# Interface changes in a nanobody against an OmpR/PhoB-type domain

The binder covers a patch formed by two helical stretches of the target and the loops beside them. The patch is mostly greasy, with several lysines along one edge. The target is an OmpR/PhoB-type domain-containing protein from a bacterium; domains of this family typically bind DNA. The binder is a nanobody, a single antibody domain that makes contact mainly through three loops, CDR1 to CDR3.

Target sequence: MLEISLHRPDRIIFEGKEVKVTTIGFSLLYLLAQHRGQVVSYKDILKKLWKDEDVAIYTQINYHICRIRKDISKAINNKSRYVKKIRIIFKTVPGRGLMLDIKEKELETNF

Starting nanobody sequence: QVQLVESGGGLVQPGRSLRLSCAASGYTGSIFVMAWYRQAPGKQRELVASITRGGWTLYADSVKGRFTISRDNGKNTVYLQMNSLKPEDTAVYYCNVDFGDYWGQGTQVTVSS

In silico complex, binder last:
């Protein structure tokens, strides 16, 4: 169960645990959640979040998703069951972009 | 020091429009997200709209189609165009940057017959 709420944009809830996130991390997660189960290209992520004027390349985007995974893993005490689940859910699709690969019933977005 | 100065509020009849502005100062770098929140008496502060540096917008369902958020990145200024105002929109409106904990005075919007 993943909860992403604009009422508390400094954190998410994963498996009942609060996970603090950066402003960029939260915005990235919310964007991916609106396209749940679909790849959002690196180009689209850059346009929507940074307006193409920044030289933020997809390696910086990958840094942010990696940071999110680490922060979630730390919040759930690095249990091995969740480590694999985290990588499957918060997915990097090499050369293409990112995807929030989670079932609709396991995702709650509040606005 | 971070400073947020909201303006543009007032008393208007239902169906009318208002445009809010907020200038942000005291920031050392680019502001990633600018947002408008509102708080009615006795209620929790709620997000109304947000806009990223890239122009991606999010709106609360209650204001979709009626409110438009925009920003001027060069001036670190965010705007809220509020059309078709309803009594339920009555609140103090606050701007916010980067979803932070700092809040200005806000600007009162009152929609009443």
């Amino acid at each position: 169960m993943l909860e992403i709420s604009l009422h508390r944009p400094d954190r998410i809830i994963f498996e009942g645990k609060e996970v603090k996130v950066t402003t960029i991390g939260f915005s990235l997660l919310y964007l991916l959640a609106q396209h749940r189960g679909q790849v959002v290209s690196y180009k689209d992520i850059l346009k929507k979040l940074w307006k193409d004027e920044d030289v933020a390349i997809y390696t910086q985007i990958n840094y942010h998703i990696c940071r999110i995974r680490k922060d979630i893993s730390k919040a759930i005490n690095n249990k091995s069951r969740y480590v694999k689940k985290i990588r499957i859910i918060f997915k990097t699709v090499p050369g293409r972009g990112l995807m929030l690969d989670i079932k609709e019933k396991e995702l709650e977005t509040n606005f | 020091q971070v400073q947020l100065v909201e303006s543009g509020g007032g008393l208007v009849q239902p169906g009318r429009s208002l445009r809010l502005s907020c200038a942000a100062s005291g920031y050392t770098g680019s502001i990633f997200v600018m947002a408008w929140y509102r708080q009615a008496p006795g209620k929790q502060r709620e997000l109304v709209a947000s806009i990223t540096r890239g122009g991606w917008t999010l709106y609360a369902d209650s204001v979709k189609g009626r409110f438009t958020i925009s920003r001027d990145n060069g001036k670190n200024t965010v705007y809220l165009q509020m059309n078709s105002l309803k009594p339920e929109d009555t609140a103090v409106y606050y701007c916010n940057v980067d979803f932070g904990d700092y809040w200005g005075q806000g600007t009162q919007v009152t929609v009443s017959s």

Residues are numbered sequentially along each chain as shown, not by an antibody scheme. The structures are computed models, and every stated effect on binding comes from a computed interface score, not from an experiment.

In the starting model, Phe32 of CDR1 lay against the target's Thr23, Ile24, Ser27, Leu49 and Trp50. From CDR2, Trp56 covered Tyr30, Leu31, Lys48 and Leu49, while Leu58 reached Leu6, Tyr30 and Phe111. Phe99 of CDR3 sat against Pro9 and Thr23, and the backbone of the neighboring Asp98 hydrogen-bonded to Thr23. The framework residues Leu47 and Ala60 touched Leu6 and Phe111, respectively.

Each step below altered the best design so far, and a change was carried forward only if predicted binding improved.

## 1. G54A and F99P

This step joined a change in CDR2 to one in CDR3. Gly54 shared a backbone-to-backbone hydrogen bond with the target's Leu49. Phe99 packed against the target's Pro9 and Thr23.

Predicted binding was far weaker, so the starting design stayed in place. The model could not place the variant reliably, which leaves its contacts unknown. Proline lacks the aromatic ring of Phe99, which may have cost packing, but the pair does not show which change did the harm.

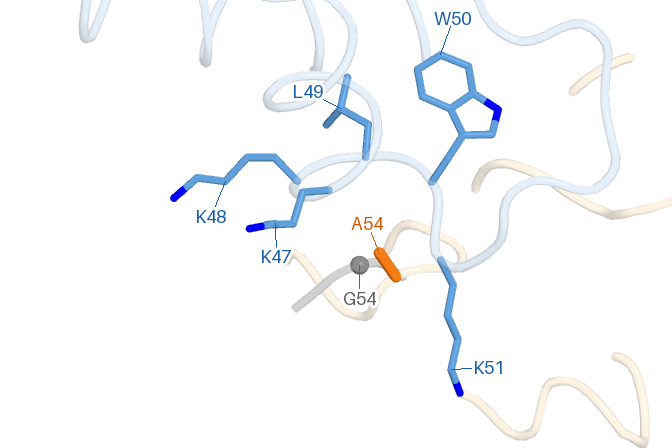
Close-up of G54A, with the old side chain in gray, the new one in orange and the target's Lys47, Lys48, Leu49, Trp50 and Lys51 in blue. In every panel, a dashed line is a polar contact in that particular model; a bond that most other predictions lack is treated as absent in the text.

## 2. R53S

Arg53, in CDR2, formed a salt bridge with the target's Asp54. The change put a short, uncharged serine in its place.

The change was predicted to be deleterious, by a plain margin, and Arg53 was kept. No trustworthy placement of the variant was available. Serine carries no charge and cannot form a salt bridge, so the loss of that attraction is a likely cause.

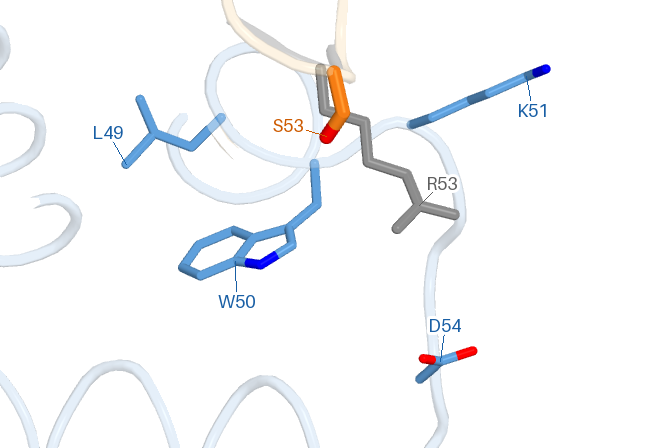
Close-up of R53S near the target's Leu49, Trp50, Lys51 and Asp54.

## 3. T52Y

Thr52, also in CDR2, used its side chain to hydrogen-bond to the backbone of the target's Lys48, and it packed on Leu49. Tyrosine is much larger and aromatic but still has a hydroxyl group.

Predicted affinity increased by a large margin, and T52Y became part of the best design so far. Tyr52 hydrogen-bonded to Ser27 and packed on both Ser27 and Leu49. The binder's Arg53 now also packed on Trp50, while Val33 lost its contact with Thr23. The larger side chain probably helped by covering more of the target while keeping a polar contact.

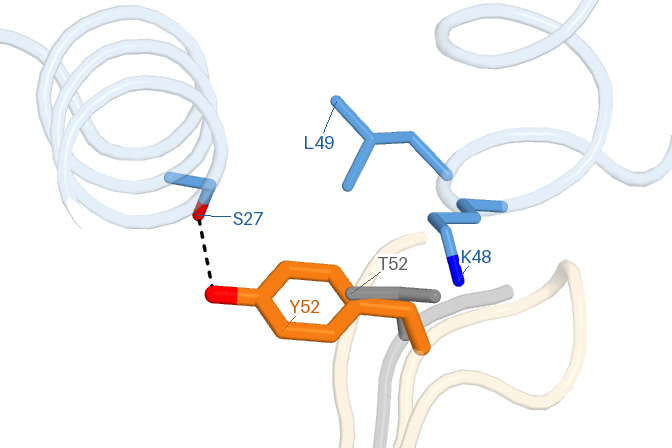
Close-up of T52Y with the target's Ser27, Lys48 and Leu49.

## 4. V33S

Val33 sits in CDR1 beside Phe32. In the best design so far it made only marginal contact with the target's Thr23. Serine is similar in size but polar.

The change was predicted to destabilize the complex strongly, and Val33 was retained. Ser33 made the same marginal contact with Thr23, so the interface contacts do not explain the size of the loss.

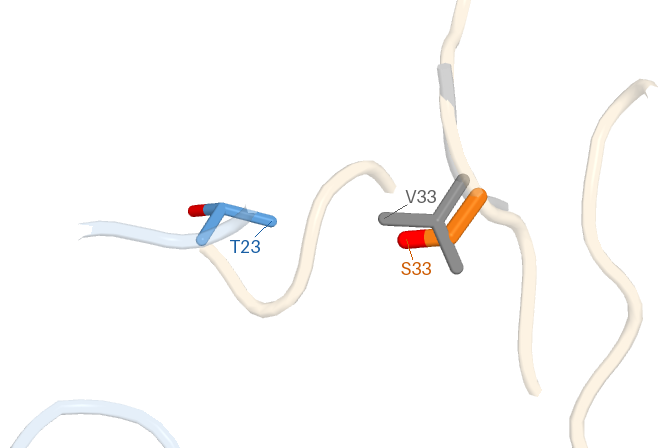
Close-up of V33S beside the target's Thr23.

## 5. F32V and G54R

Phe32 packed on the target's Thr23, Ile24, Ser27, Leu49 and Trp50, the widest set of contacts made by any one binder side chain. Gly54 again offered its backbone hydrogen bond to Leu49. One change shortened a large aromatic side chain, and the other added a long, charged one.

The predicted effect was strongly negative, and neither change was kept. The variant had no dependable modelled position. Valine is too small to cover everything Phe32 covered, and arginine adds positive charge near the target's lysines. Either could have contributed, and their shares cannot be separated.

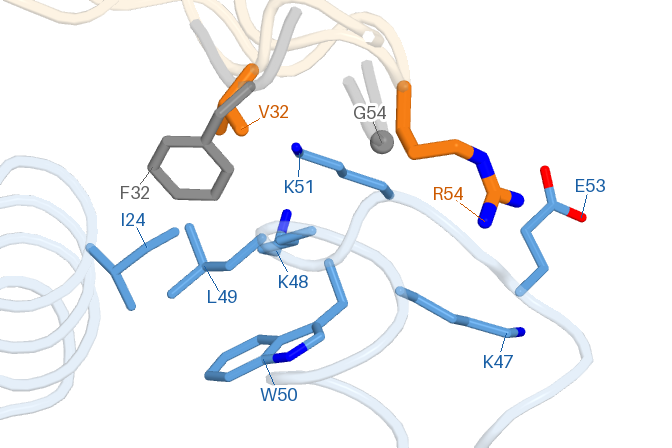
Close-up of F32V and G54R with the target's Ile24, Lys47, Lys48, Leu49, Trp50, Lys51 and Glu53.

## 6. G55S and Y59F

Gly55, in CDR2, only grazed the target's Lys48. Tyr59, at the far end of the same region, did little more with Phe111. The first change added a small hydroxyl-bearing side chain, and the second removed a hydroxyl.

The pair was predicted to be beneficial, by a plain margin, and both changes were carried forward. The backbone of Ser55 hydrogen-bonded to the backbones of Lys47 and Lys48, and its side chain hydrogen-bonded to the backbone of Lys47. Trp56 gained a backbone hydrogen bond with Lys48, and Phe99 gained packing on Leu6, whereas Leu58 lost its contacts with Leu6 and Phe111. Phe59 still only skimmed Phe111. The new hydrogen bonds at Ser55 are the likelier source of the gain, though this step alone does not prove it.

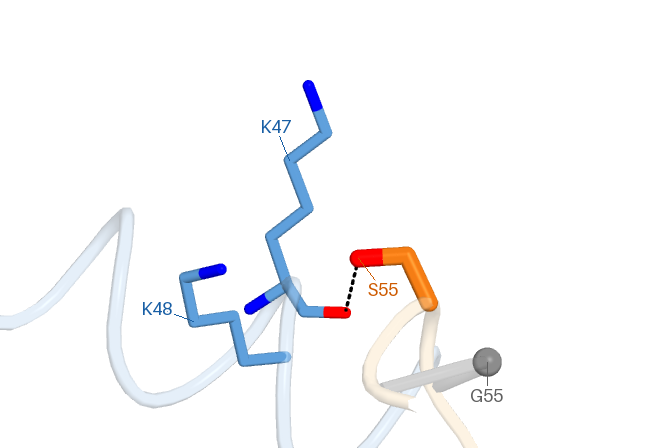
Close-up of G55S with the target's Lys47 and Lys48.

## 7. L58I and D98N

Leu58 now packed only on the target's Tyr30. In CDR3, the backbone of Asp98 hydrogen-bonded to Thr23. Isoleucine is a differently branched side chain of the same size, and asparagine removes the negative charge of aspartate.

Predicted binding was weaker, and the best design so far was unchanged. Ile58 packed on Leu6 as well as Tyr30, and Asn98 kept the backbone bond to Thr23. Elsewhere, Tyr37 gained a hydrogen bond to the backbone of Leu6, and Leu47 gained one to His7. However, Leu47 and Ala60 lost Phe111, and Arg53 lost Trp50. That lost packing may account for the decline, but the two changes cannot be told apart.

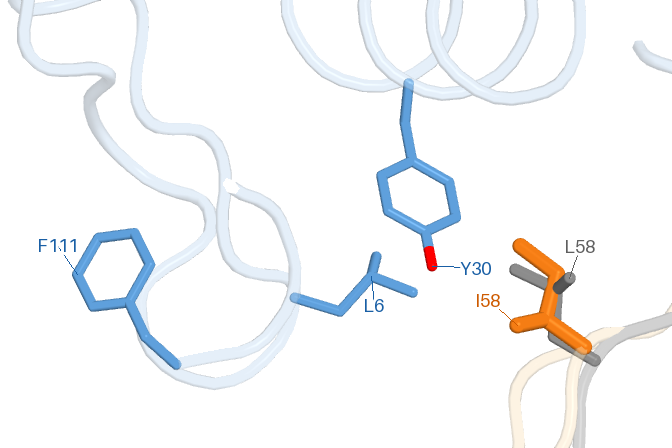
Close-up of L58I with the target's Leu6, Tyr30 and Phe111.

## 8. F32P

This step changed Phe32 alone, with its packing on Thr23, Ile24, Ser27, Leu49 and Trp50. Proline is smaller, not aromatic, and stiffens the backbone.

Predicted affinity decreased greatly, so Phe32 stayed. The variant could not be positioned with confidence. The loss of the broad aromatic surface is a plausible reason.

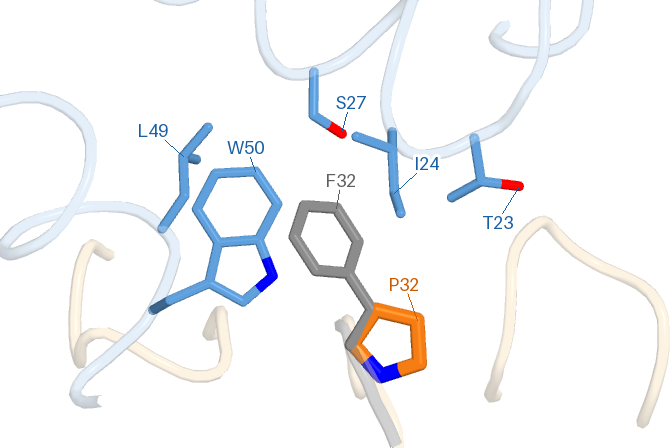
Close-up of F32P, with the variant laid onto the earlier design's pose, near the target's Thr23, Ile24, Ser27, Leu49 and Trp50.

## 9. F32N and Y52W

Phe32 had the same five target neighbors. Tyr52 hydrogen-bonded to Ser27 and packed on Ser27 and Leu49. The step paired a small polar replacement in CDR1 with a larger aromatic one in CDR2.

The pair was predicted to be highly deleterious, and it was not adopted. Asn32 packed only on Ile24, while Trp52 kept all the listed contacts of Tyr52. The backbone bonds from Gly54 to Leu49 and from Ser55 to Lys48 disappeared. Phe99 exchanged Thr23 for Phe26, Asp98 packed on Thr23, and Leu58 regained Phe111. Poor coverage of the greasy patch by Asn32 is the more likely problem, though Trp52 was not tested separately.

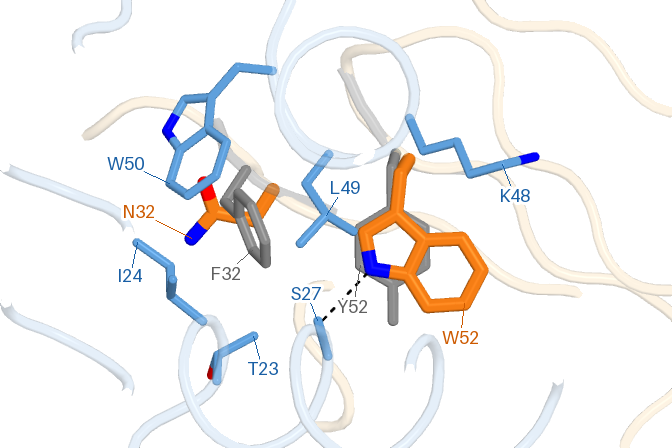
Close-up of F32N and Y52W with the target's Thr23, Ile24, Ser27, Lys48, Leu49 and Trp50.

## 10. S55F and L58K

Ser55 held the backbones of Lys47 and Lys48 through hydrogen bonds. Leu58 packed on Tyr30. Here a bulky aromatic replaced the serine, and a long, charged side chain replaced the leucine.

The combination was predicted to weaken binding severely, leaving the best design so far as it was. Phe55 packed on Lys51 but had none of serine's hydrogen bonds. Lys58 touched Leu6, Tyr30 and Phe111. Trp56 gained Gln34 but lost its backbone bond with Lys48. The missing hydrogen bonds may explain much of the loss, although the role of Lys58 remains open.

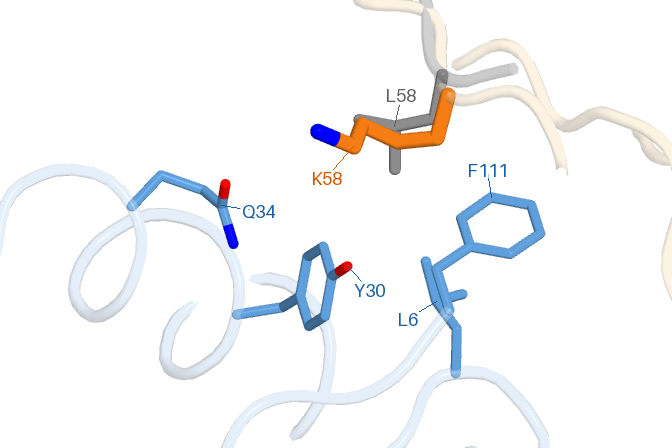
Close-up of L58K with the target's Leu6, Tyr30, Gln34 and Phe111.

## 11. G54H and D98N

Gly54 was bonded through its backbone to Leu49, and Asp98 through its backbone to Thr23. Histidine introduced a sizeable ring at position 54, and asparagine removed the charge at position 98.

A large negative effect was predicted, and both original residues were kept. His54 packed on Lys47 and Lys51, and its side chain hydrogen-bonded to the backbone of Trp50, but the bond to Leu49 was gone. Asn98 kept its bond to Thr23. Arg53 moved from Trp50 to Lys51, Phe32 also lost Trp50, and Leu47 lost Phe111. The bulk at position 54 may have disturbed its surroundings, but D98N could also have contributed.

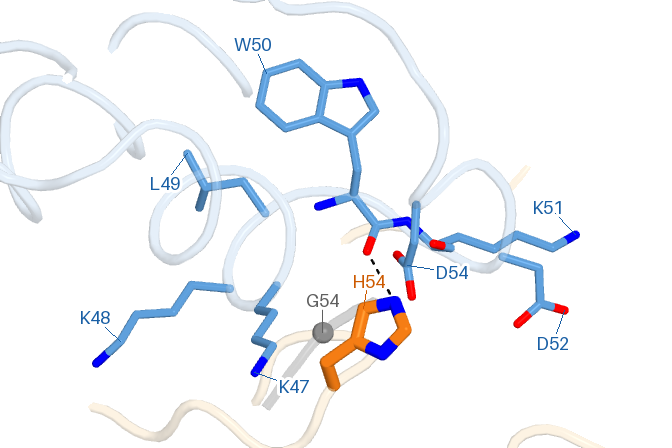
Close-up of G54H with the target's Lys47, Lys48, Leu49, Trp50, Lys51, Asp52 and Asp54.

## 12. F32W and Y52H

Phe32 covered its five target residues, and Tyr52 bonded to Ser27 while packing on Ser27 and Leu49. Tryptophan is larger than phenylalanine, whereas histidine is smaller and more polar than tyrosine.

The complex was predicted to be much less stable, and neither change was retained. With no reliable model of the variant, its contacts cannot be compared. Tryptophan may be too large for the space filled by Phe32, or histidine may cover too little; the pair does not settle it.

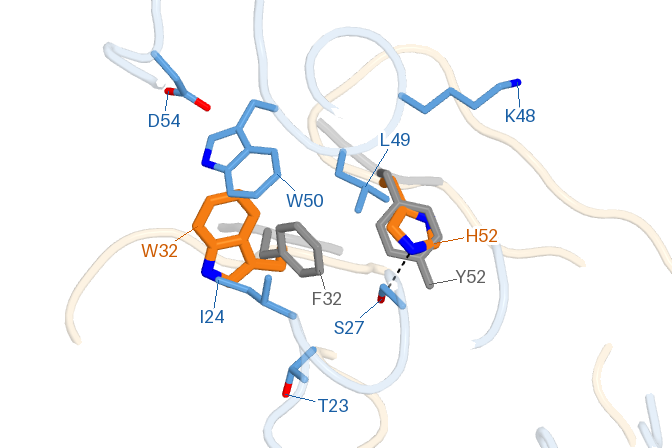
Close-up of F32W and Y52H with the target's Thr23, Ile24, Ser27, Lys48, Leu49, Trp50 and Asp54.

## 13. F99Y

Phe99 packed on the target's Leu6, Pro9 and Thr23. Tyrosine keeps the aromatic ring and adds a hydroxyl.

Predicted binding became plainly weaker, and Phe99 was kept. Tyr99 still packed on Pro9 and Thr23 but lost Leu6, and Arg53 lost Trp50. The added polar group may suit this greasy spot less well.

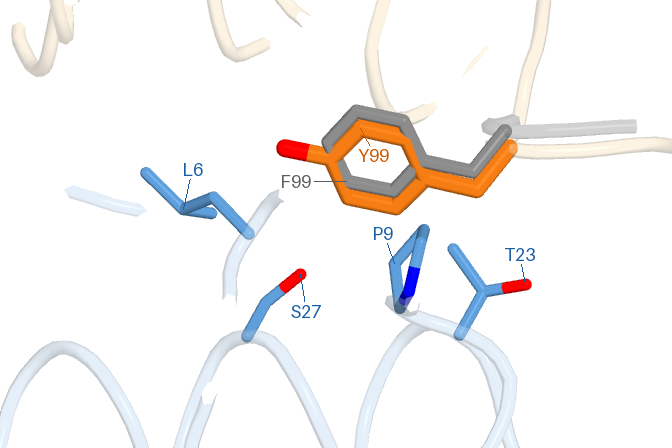
Close-up of F99Y with the target's Leu6, Pro9, Thr23 and Ser27.

## 14. S55G

This change returned position 55 to glycine while leaving Phe59 in place. Ser55 had been hydrogen-bonded to Lys47 and Lys48.

The reversal was predicted to be strongly deleterious, so Ser55 remained. Gly55 made only slight contact with Lys48, and the hydrogen bonds were lost. Leu47 gained a backbone bond to His7 and Leu58 regained Leu6, but Leu47 and Ala60 lost Phe111, and Phe99 lost Leu6. With Phe59 held constant, the result ties a large predicted benefit to Ser55, probably through its hydrogen bonds.

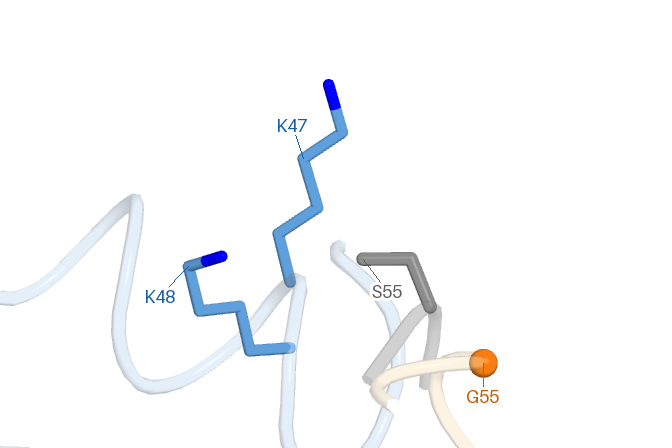
Close-up of S55G with the target's Lys47 and Lys48.

## 15. F32I and F59W

Phe32 kept its broad contact in the best design so far, while Phe59 lay at the margin near Phe111. Isoleucine is greasy but smaller and not aromatic; tryptophan is larger than phenylalanine.

The predicted effect was negative, at a plain level, and the pair was set aside. Ile32 packed only on Ile24, and Trp59 still had little contact with Phe111. Asp98 gained packing on Thr23, but Phe99 lost Thr23, Arg53 lost Trp50, and Gly54 lost its bond to Leu49. The smaller side chain at position 32 is the likelier cause, although Trp59 cannot be excluded.

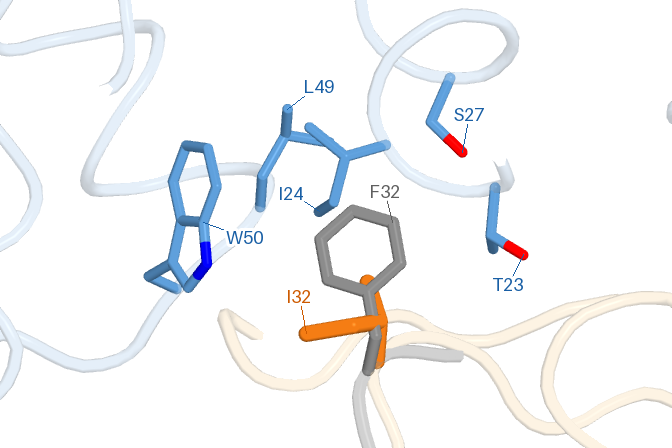
Close-up of F32I with the target's Thr23, Ile24, Ser27, Leu49 and Trp50.

## 16. F59N

Phe59 was changed alone. It barely met the target's Phe111, and asparagine is smaller and polar.

The change was predicted to be neutral, so the best design so far retained Phe59. Asn59 had the same slight contact with Phe111. A side chain so far out on the margin probably has little influence on binding.

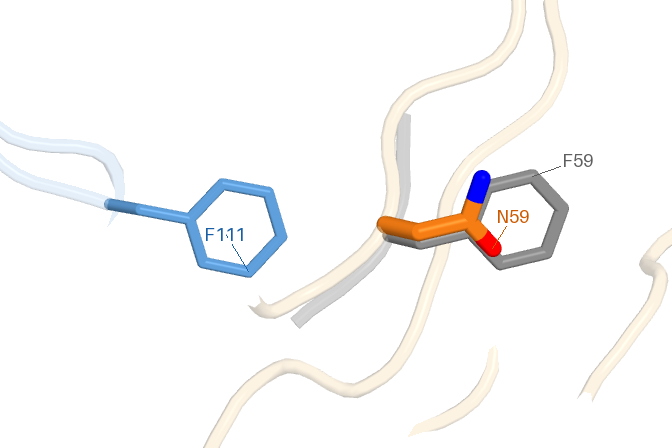
Close-up of F59N with the target's Phe111.

## 17. G54L

Gly54 was tested on its own, with its backbone bond to Leu49. Leucine adds a greasy side chain of moderate size.

Predicted affinity fell sharply, and the glycine was kept. Leu54 packed on Lys47, Trp50 and Lys51, but the bond to Leu49 was lost. Phe32 and Arg53 both lost Trp50, and Leu47 lost Phe111. The binder's Glu46 and Leu47 gained contacts with His7. The added bulk probably cost more in displaced contacts than it returned in packing.

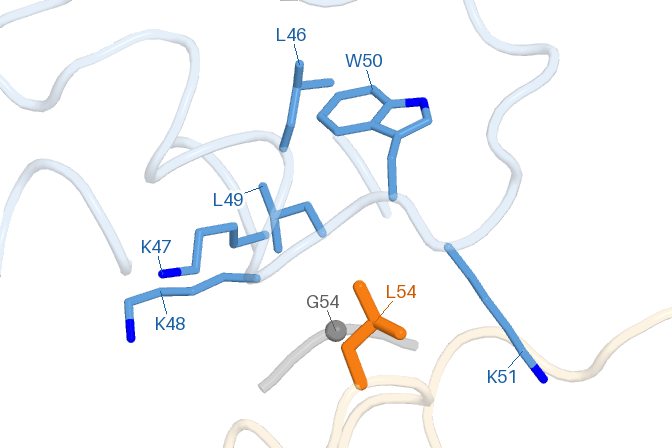
Close-up of G54L with the target's Leu46, Lys47, Lys48, Leu49, Trp50 and Lys51.

## 18. F32H and D98I

Phe32 packed on its five target residues, and the backbone of Asp98 bonded to Thr23. Histidine is a smaller, more polar ring than phenylalanine, and isoleucine replaces a charged side chain with a greasy one.

The pair was predicted to destabilize the complex greatly, and it was not carried forward. The variant's placement was too uncertain to describe. Histidine's greater polarity may fit the greasy patch poorly, but the effect of D98I is not separated.

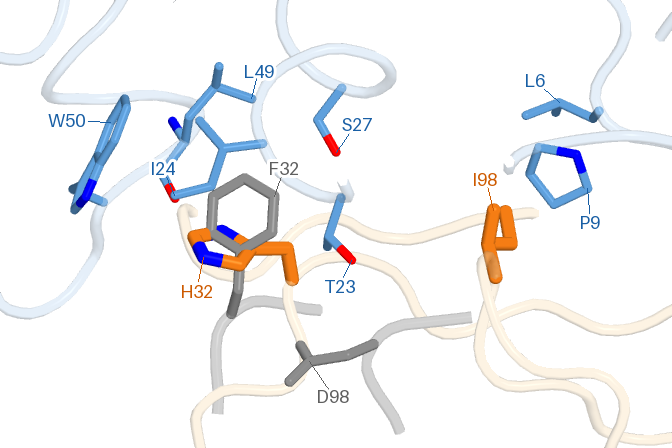
Close-up of F32H and D98I with the target's Leu6, Pro9, Thr23, Ile24, Ser27, Leu49 and Trp50.

## The best design overall

The best design was the one reached in step 6, carrying T52Y, G55S and Y59F. Its predicted binding was far stronger than that of the starting design, and its interface was modelled with confidence.

Final nanobody sequence: QVQLVESGGGLVQPGRSLRLSCAASGYTGSIFVMAWYRQAPGKQRELVASIYRGSWTLFADSVKGRFTISRDNGKNTVYLQMNSLKPEDTAVYYCNVDFGDYWGQGTQVTVSS

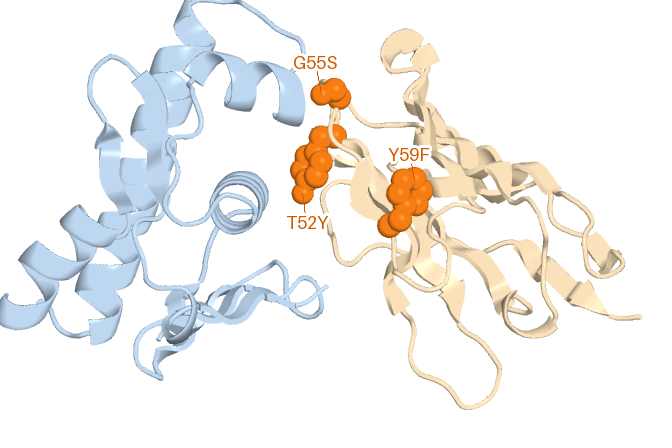
The whole final complex, with the target in pale blue, the binder in pale orange and the side chains that differ from the start shown as orange spheres.

## What this target wants from a binder

The predictions favor a large, greasy aromatic at position 32, set against Thr23, Ile24, Ser27, Leu49 and Trp50. Phenylalanine was better than every alternative tried, but only proline was tested alone. At position 52, they favor tyrosine over threonine, for its packing on Leu49 and its hydrogen bond to Ser27. Tryptophan and histidine there remain unresolved, because each came with a change at Phe32.

The edge formed by Lys47, Lys48 and Leu49 appears to reward close backbone contact. Position 54 is best left as glycine: alanine, arginine, histidine and leucine all came with large predicted losses, and leucine did so alone. Position 55 favors serine, small and able to hydrogen-bond, over glycine; phenylalanine also fared badly, though in a pair. Arg53 is worth keeping, since serine was predicted to be worse in the starting design.

Near Leu6, Pro9 and Thr23, position 99 favors phenylalanine; even tyrosine was predicted to bind less well. Val33 also matters in the predictions, for reasons the contacts do not show. Changes to Leu58 and Asp98 never helped, but they were always paired with others, so the case for keeping these residues is weaker. Position 59 tolerated asparagine and seems a poor place to seek large gains. Leu47, Trp56 and Ala60 make contacts but were never changed, so their importance is untested.

Overall, the predictions favor broad aromatic packing in the greasy patch and small residues where the binder's backbone meets the lysine edge. They advise against bulk at position 54 and against giving up the aromatic at position 32.